# Reshaping a nanobody against a Megasphaera HEAT repeat protein

The nanobody covered a helical surface of a HEAT repeat protein from Megasphaera sp. UPII 135-E, where tyrosines and aliphatic side chains lay among lysine, arginine and glutamate charges. All structures and binding outcomes described here were computed, not measured.

Target sequence: MLQLCFNKYNFSDVLSKMAIFSQKSETEIIKSFETLKSFLYNVDFDKLEDSVLSTIIQYSIGLSSHNEKDIRVQATRTIILLCKSKYKELALNQLSKMMDNEIYQIKIEIIYGVYELDFKDNTKKNYIIKKGLVDNHYLIRKAANETKEKININNDTI

Starting nanobody: QVQLVESGGGSVQAGGSLRLSCAASGKTLNLRVMGWFRQAPGKEREGVAALNTKDGSTYYADSVKGRFTVSLDNAKNTVYLQMNSLKPEDTALYYCAARYISYLGSFWFLLYDYWGQGTQVTVSA

Computed backbone of the complex, before any changes:
């Protein structure tokens, strides 16, 4: 459903369904993110209308503060993917902020997710990984050290 | 939309073998990891094996190393779990799972985006 709604002539329908999803059950919100991720992983961001991408990142950032862990996980994964879009600075800033106040599972997702991203300027990516290196939680430090070692092997330095 | 469908479960005596299949359909091009999980009655779900679909690297739970092998048929978008030397402790509902994030570190059992409905494996003493 959401994939068809991202066509130009279905744009108003996409906005309506996203607004409804913010008020729906946890199961429906999670399903919306499953559909959204499948779409975003298979689309050329340069061909999407800015209003579609803006709506998706607003939706994801808004739900990244949800009380339910499983919803925050889905939002986080979508924000990571949106780092490949023109909204990368907004997405990276949100992920950096989440490194300060999230549970260890979500921080590990952020570390592994940003490691896979390659930017011309990796300063914010490396800053996020450095936050993991000094985290109070051993498992987050372990994840950050693993990605740091892989980055150093591939000619980047942290 | 991604769908994962497991098959190949059944009953076998201890020491026997089974091969599970997981067919992935829908928009699967960018799924980078396929994994197998299991859940016995009254226990938490645990990771069994994972495979990176791009470079073929594999990870296994310690309890199954040397007995289980995960493999991929790219042409069919199907991942397999070959289970040899089965023990009653391997009795569980086995799930296939998939994810977009490709990195397989110490936390290879996290980050899965899609799940199948499961196939039952029963191992008699």
């Amino acid at each position: 459903m959401l994939q068809l709604c991202f066509n130009k002539y279905n744009f108003s329908d996409v906005l309506s369904k996203m607004a409804i999803f913010s008020q729906k059950s946890e199961t429906e919100i999670i399903k919306s993110f499953e559909t959204l991720k499948s779409f975003l992983y298979n689309v050329d961001f340069d061909k999407l209308e800015d209003s579609v991408l803006s709506t998706i990142i607003q939706y994801s950032i808004g739900l990244s503060s949800h009380n339910e862990k499983d919803i925050r996980v889905q939002a986080t994964r979508t924000i990571i993917l949106l780092c490949k879009s023109k909204y990368k600075e907004l997405a990276l800033n949100q992920l950096s902020k989440m490194m300060d106040n999230e549970i260890y599972q979500i921080k590990i997702e952020i570390i592994y997710g940003v490691y896979e991203l390659d930017f011309k300027d990796n300063t914010k990516k490396n800053y996020i990984i450095k936050k993991g290196l000094v985290d109070n939680h051993y498992l987050i430090r372990k994840a950050a050290n693993e990605t740091k070692e892989k980055i150093n092997i591939n000619n980047d330095t942290i | 939309q991604v769908q994962l469908v497991e098959s190949g479960g059944g009953s076998v005596q201890a020491g026997g073998s089974l091969r599970l299949s997981c067919a992935a359909s829908g928009k699967t091009l960018n799924l980078r990891v396929m994994g197998w999980f299991r859940q016995a009655p009254g226990k938490e779900r645990e990771g069994v094996a994972a495979l990176n679909t791009k470079d073929g690297s594999t990870y296994y739970a310690d309890s199954v190393k040397g007995r289980f092998t995960v493999s991929l048929d790219n042409a069919k978008n199907t991942v397999y779990l070959q289970m040899n030397s089965l023990k009653p402790e391997d009795t569980a509902l086995y799930y296939c799972a998939a994810r977009y994030i490709s990195y397989l570190g110490s936390f290879w059992f996290l980050l899965y985006d899609y799940w199948g409905q499961g196939t039952q494996v029963t191992v008699s003493a």

Numbering runs sequentially along each chain rather than by an antibody scheme. Each mutant was compared with the baseline, the best design up to that point.

## I101H/S102Y/Y112D

The CDR3 mutant I101H/S102Y/Y112D was predicted to be severely damaging. In the baseline, binder Ile101 rested against target Glu116, binder Ser102 hydrogen-bonded to that glutamate, and the backbone of binder Tyr112 bonded to target Arg77. The mutant could not be placed reliably, leaving the responsible replacement unclear.

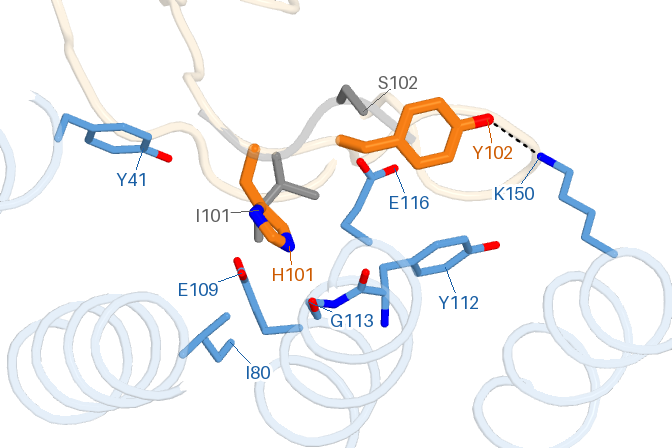
I101H/S102Y, with old side chains in gray, new ones in orange, and target residues including Tyr112 and Glu116 in blue. In every panel, a dashed line is a polar contact in that particular model; some don't hold up in repeat predictions, and the text doesn't count them.

## L29F

L29F, in CDR1, was predicted to be tolerated but brought no gain, so it was not kept. Binder Leu29 only grazed target Asn42, and the larger phenylalanine found no lasting partner, suggesting that this position contributed little.

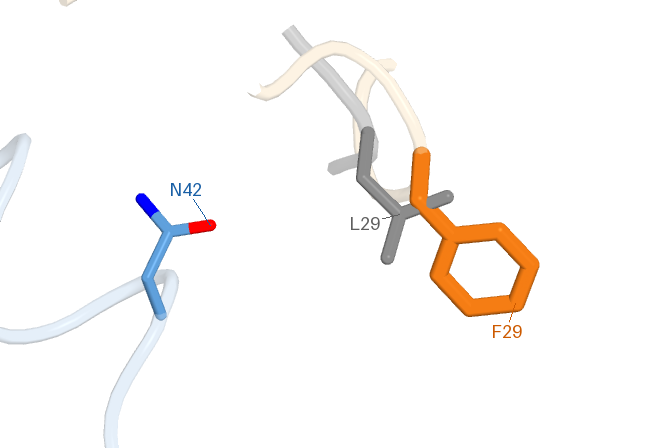
L29F beside target Asn42.

## Y100F/Y103K/Y112N

Y100F/Y103K/Y112N, in CDR3, was a far poorer predicted binder. Binder Tyr100 had lain against target Lys37 and Tyr41, and binder Tyr103 against target Tyr112, Tyr115 and Lys150. The mutant removed a hydroxyl and two rings while adding a positive charge, but it had no dependable pose to show which mattered.

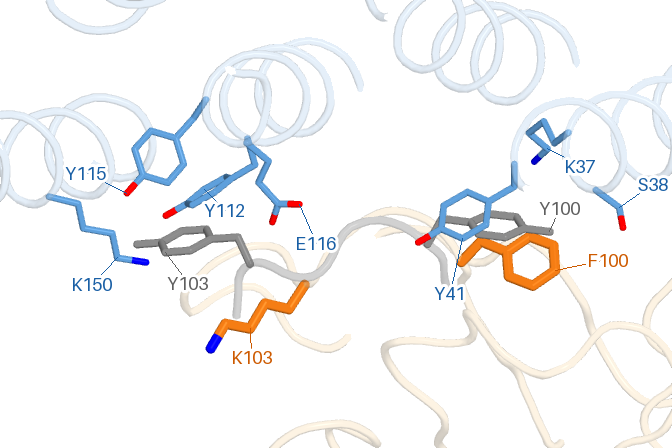
Y100F/Y103K with target Lys37, Tyr41, Tyr112, Tyr115 and Lys150.

## F107G/L111P

F107G/L111P was expected to hurt greatly. In CDR3, Phe107 had nestled among target Ile108, Tyr112, Leu139 and Ala143, while binder Leu111 touched target Glu109 and Tyr112. No reliable complex emerged. Glycine probably left that hydrophobic patch uncovered, although proline may also have distorted the loop.

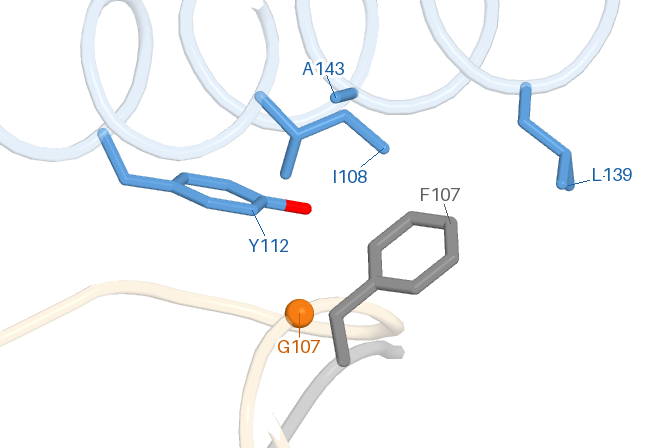
F107G with target Ile108, Tyr112, Leu139 and Ala143.

## I101R/S102L

By the model, I101R/S102L was less likely to bind. Both CDR3 positions let go of target Glu116: the arginine lay against target Tyr41 and the leucine against target Glu109. Leucine lacks serine's hydrogen-bonding hydroxyl, a plausible cost beside acidic residues, though neither replacement was tested alone.

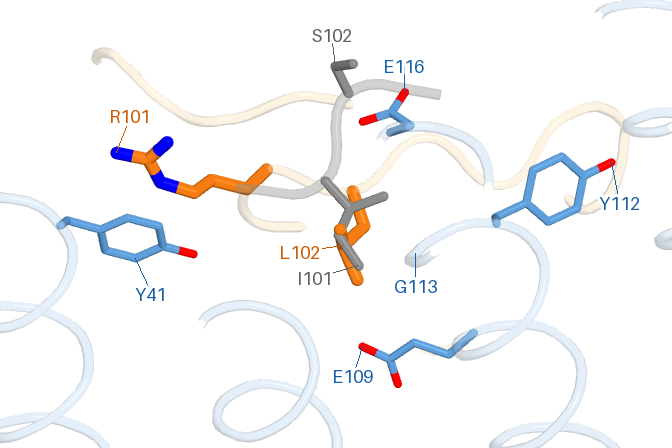
I101R/S102L with target Tyr41, Glu109 and Glu116.

## N30Q

N30Q, in CDR1, was predicted to be neutral, and the starting design remained the baseline. Binder Asn30 had touched target Tyr41 and hydrogen-bonded to its backbone. The longer glutamine kept the packing without the bond, implying that the bond was worth little.

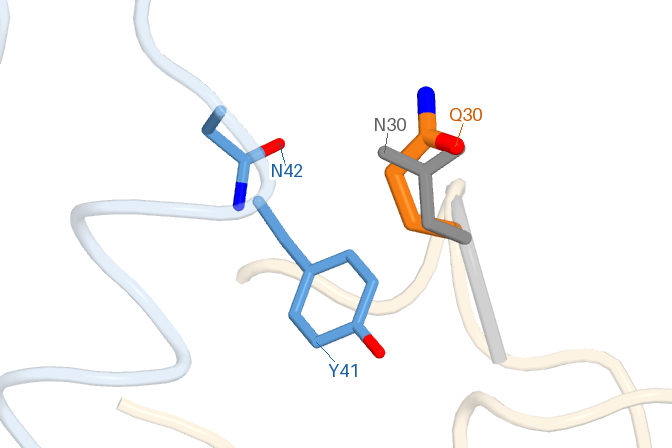
N30Q beside target Tyr41 and Asn42.

## L29F/N30V/Y100W

L29F/N30V/Y100W was predicted to be advantageous and became the baseline. In CDR1, Phe29 had no stable contact and Val30 merely brushed target Tyr41. In CDR3, Tyr100 had met target Lys37 and Tyr41, whereas the new tryptophan reached target Tyr41, Ile80 and Leu81. Its broader ring plausibly covered these nonpolar side chains better. L29F had been neutral alone, but the effects of N30V and Y100W could not be separated.

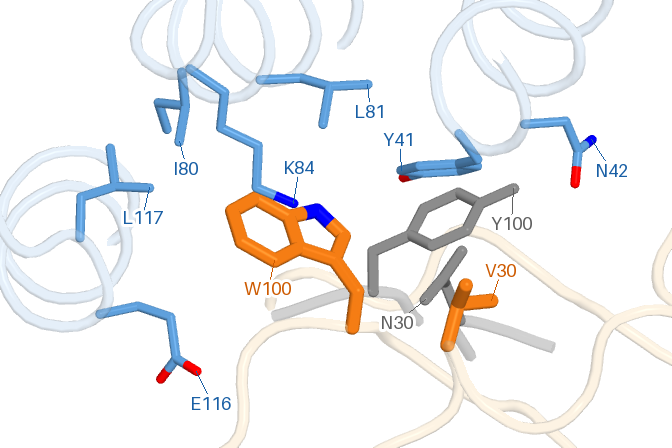
N30V/Y100W with target Tyr41, Asn42, Ile80 and Leu81.

## W100Y/D113W

W100Y/D113W, in CDR3, was a poorer predicted binder. The restored tyrosine lost target Ile80 but hydrogen-bonded to target Lys84. Binder Asp113 had formed salt bridges with target Lys37 and Arg77; tryptophan instead leaned on both and on target Leu81, and bonded to target Glu109. These new contacts apparently did not repay the lost charge pairing, the smaller ring at position 100, or both.

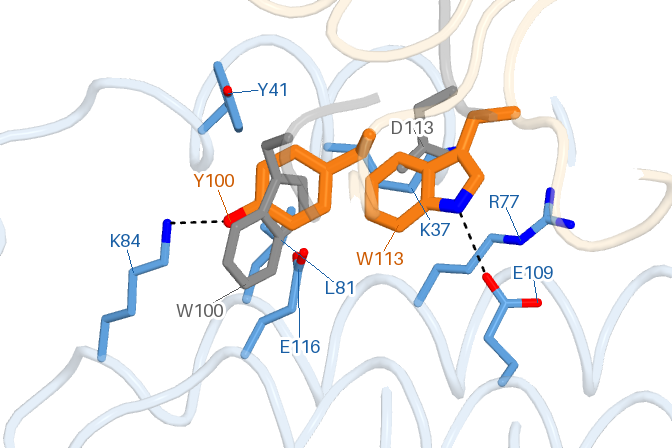
W100Y/D113W with target Lys37, Arg77, Leu81, Lys84 and Glu109.

## I101Y/S106G/Y114F

The CDR3 mutant I101Y/S106G/Y114F was much less likely to bind, by the model. Binder Ile101 had touched target Glu116, and binder Tyr114 had no regular partner. Binder Ser106 had bonded to target Tyr112 and Glu146 through its backbone, and to that glutamate through its hydroxyl. Glycine removes the hydroxyl and loosens the chain, but without a trustworthy pose this remained only one possible cause.

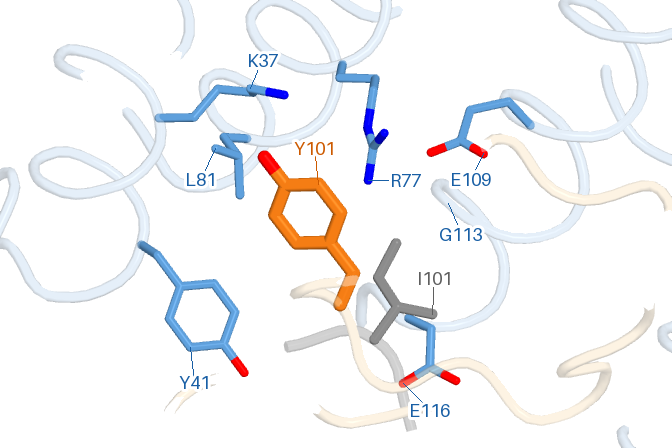
I101Y with target Tyr41, Arg77, Glu109 and Glu116.

## G105Y/S106Q

G105Y/S106Q was predicted to be highly damaging. In CDR3, Gly105 had skimmed target Tyr112 and Glu146, next to the hydrogen bonds of binder Ser106. The mutant's placement was uncertain. Larger side chains may have crowded this stretch or broken the bonding to target Glu146.

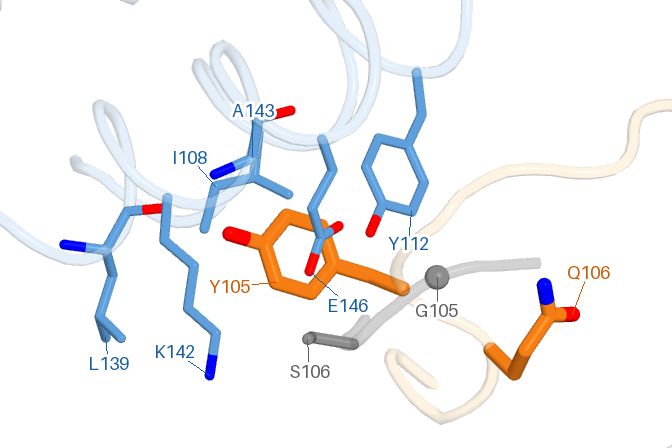
G105Y/S106Q laid onto the earlier design's pose, with target Tyr112, Lys142 and Glu146.

## Y103P

Y103P, in CDR3, was expected to help and was carried forward. Binder Tyr103 had contacted target Tyr112, Tyr115 and Lys150, with a backbone bond to target Glu116, yet proline only grazed target Tyr112.

The nanobody shifted. Binder Arg99 gained a salt bridge to target Glu109, while also nearing the like-charged target Arg77. Binder Trp100 traded target Tyr41 and Ile80 for Lys37, and binder Ser102 lost its backbone bond to target Glu116. These contacts did not clearly explain the gain; proline may have stiffened the loop in a useful shape.

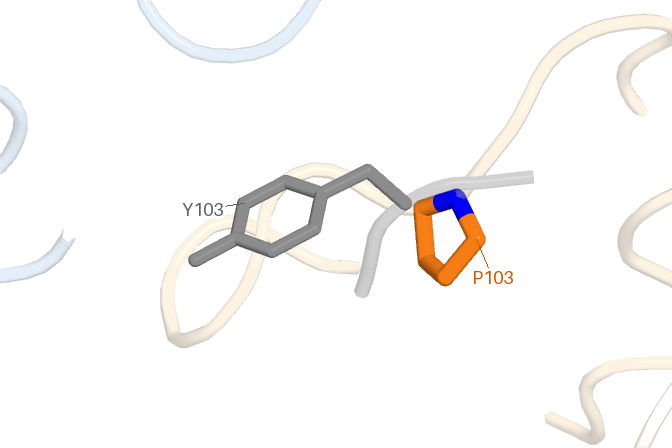
Y103P, with the old binder laid onto the new pose and no target residue close enough to draw.

## R32Y/L110I

R32Y/L110I was a better predicted binder and became the baseline. In CDR1, Arg32 had scarcely reached target Tyr41, and tyrosine made no persistent contact. In CDR3, Leu110 had touched target Gln105, whereas isoleucine met target Ile108, a closer hydrophobic match.

Elsewhere, binder Lys27 gained a salt bridge to target Glu34, and binder Leu31 and Trp100 settled against target Tyr41 as binder Phe29 left it. Binder Trp100 also lost target Leu81. The benefit may thus have been partly indirect and could not be assigned to either replacement.

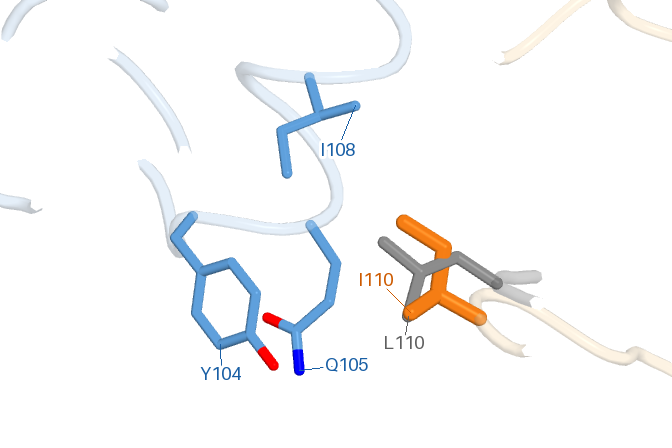
L110I with target Tyr104, Gln105 and Ile108.

## W100E

W100E was expected to hurt badly. In CDR3, Trp100 had spanned target Lys37, Tyr41 and Arg77. Glutamate formed salt bridges with both basic residues but lost the tyrosine, and the nanobody adopted a different pose. Complementary charge seemed a poor substitute for a broad ring.

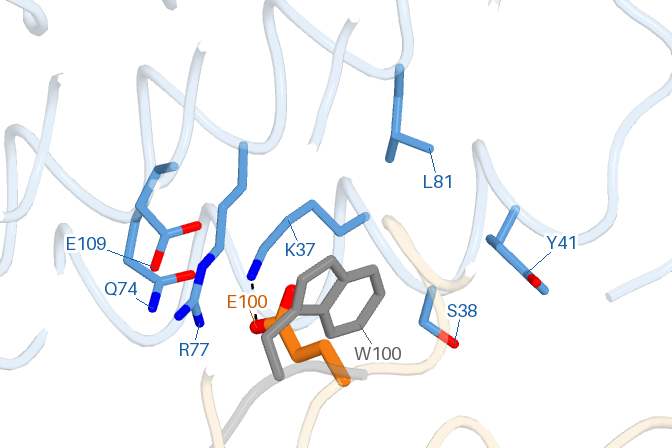
W100E with target Lys37, Tyr41 and Arg77.

## L104F/G105E/S106H

L104F/G105E/S106H, in CDR3, was predicted to be damaging. Binder Leu104 had rested on target Glu109 and Tyr112; phenylalanine instead made a backbone bond to target Glu116. Binder Glu105 found no stable partner, and binder His106 touched target Lys150 in place of serine's bond to target Glu146. The pose shifted, and binder Phe107 lost target Ile108. Any of these losses might have contributed.

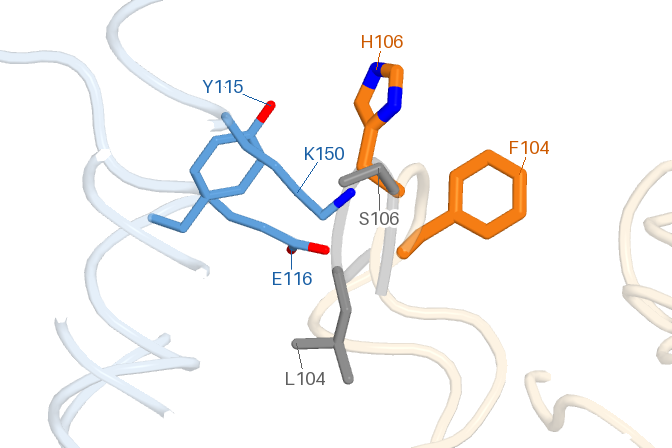
L104F/S106H, with the old binder laid onto the new pose, near target Tyr115, Glu116 and Lys150.

## W100D

W100D was a far poorer predicted binder. Aspartate kept tryptophan's contact with target Lys37 and Arg77 and added salt bridges to both, but missed target Tyr41. As the nanobody shifted, hydrogen bonds disappeared between binder Lys54 and target Tyr41, and between binder Ser102 and target Glu109. Together with W100E, this suggested that aromatic bulk mattered more here than charge pairing.

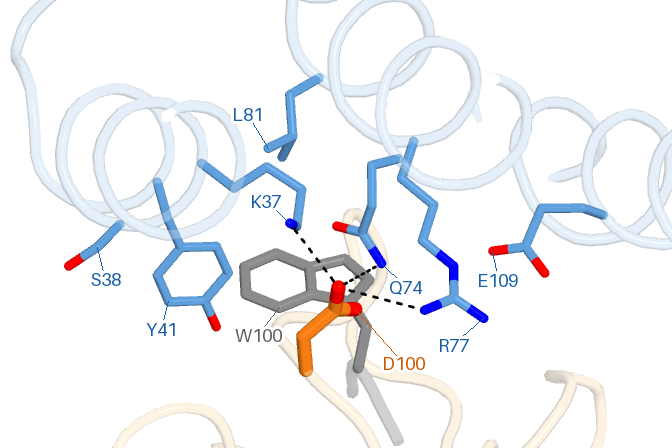
W100D with target Lys37, Tyr41, Arg77 and Glu109.

## The final design and what this target favored

The best design carried L29F/N30V/R32Y/Y100W/Y103P/L110I. It was a far better predicted binder than the start, with a confidently modelled interface.

Final nanobody: QVQLVESGGGSVQAGGSLRLSCAASGKTFVLYVMGWFRQAPGKEREGVAALNTKDGSTYYADSVKGRFTVSLDNAKNTVYLQMNSLKPEDTALYYCAARWISPLGSFWFILYDYWGQGTQVTVSA

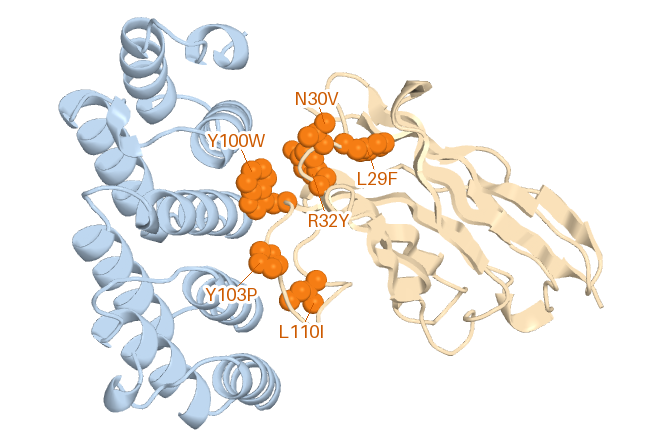
The final complex, with the target pale blue, the binder pale orange, and side chains that differ from the start as orange spheres.

The predictions favored an interface carried by CDR3, with tryptophan at binder position 100 across target Lys37, Tyr41 and Arg77, and phenylalanine at binder position 107 on the patch around target Ile108, Tyr112 and Leu139. Binder Leu104, Ile110 and Leu111 added aliphatic packing, while proline was preferred to tyrosine at binder position 103 despite its lighter contact.

Around this core, the favored design placed binder Ser102 and Ser106 against target Glu109 and Glu146, respectively. It paired binder Asp113 with target Arg77 and binder Lys27 with target Glu34. Support for these polar pairs and for binder Phe107 was indirect, since none of these positions was changed alone. Binder positions 29 and 30 were permissive.

The predictions argued most clearly against acidic residues at binder position 100, even when they made salt bridges. They also disfavored combinations that stripped the ring from binder Phe107, replaced either of those serines, or removed the charge of binder Asp113.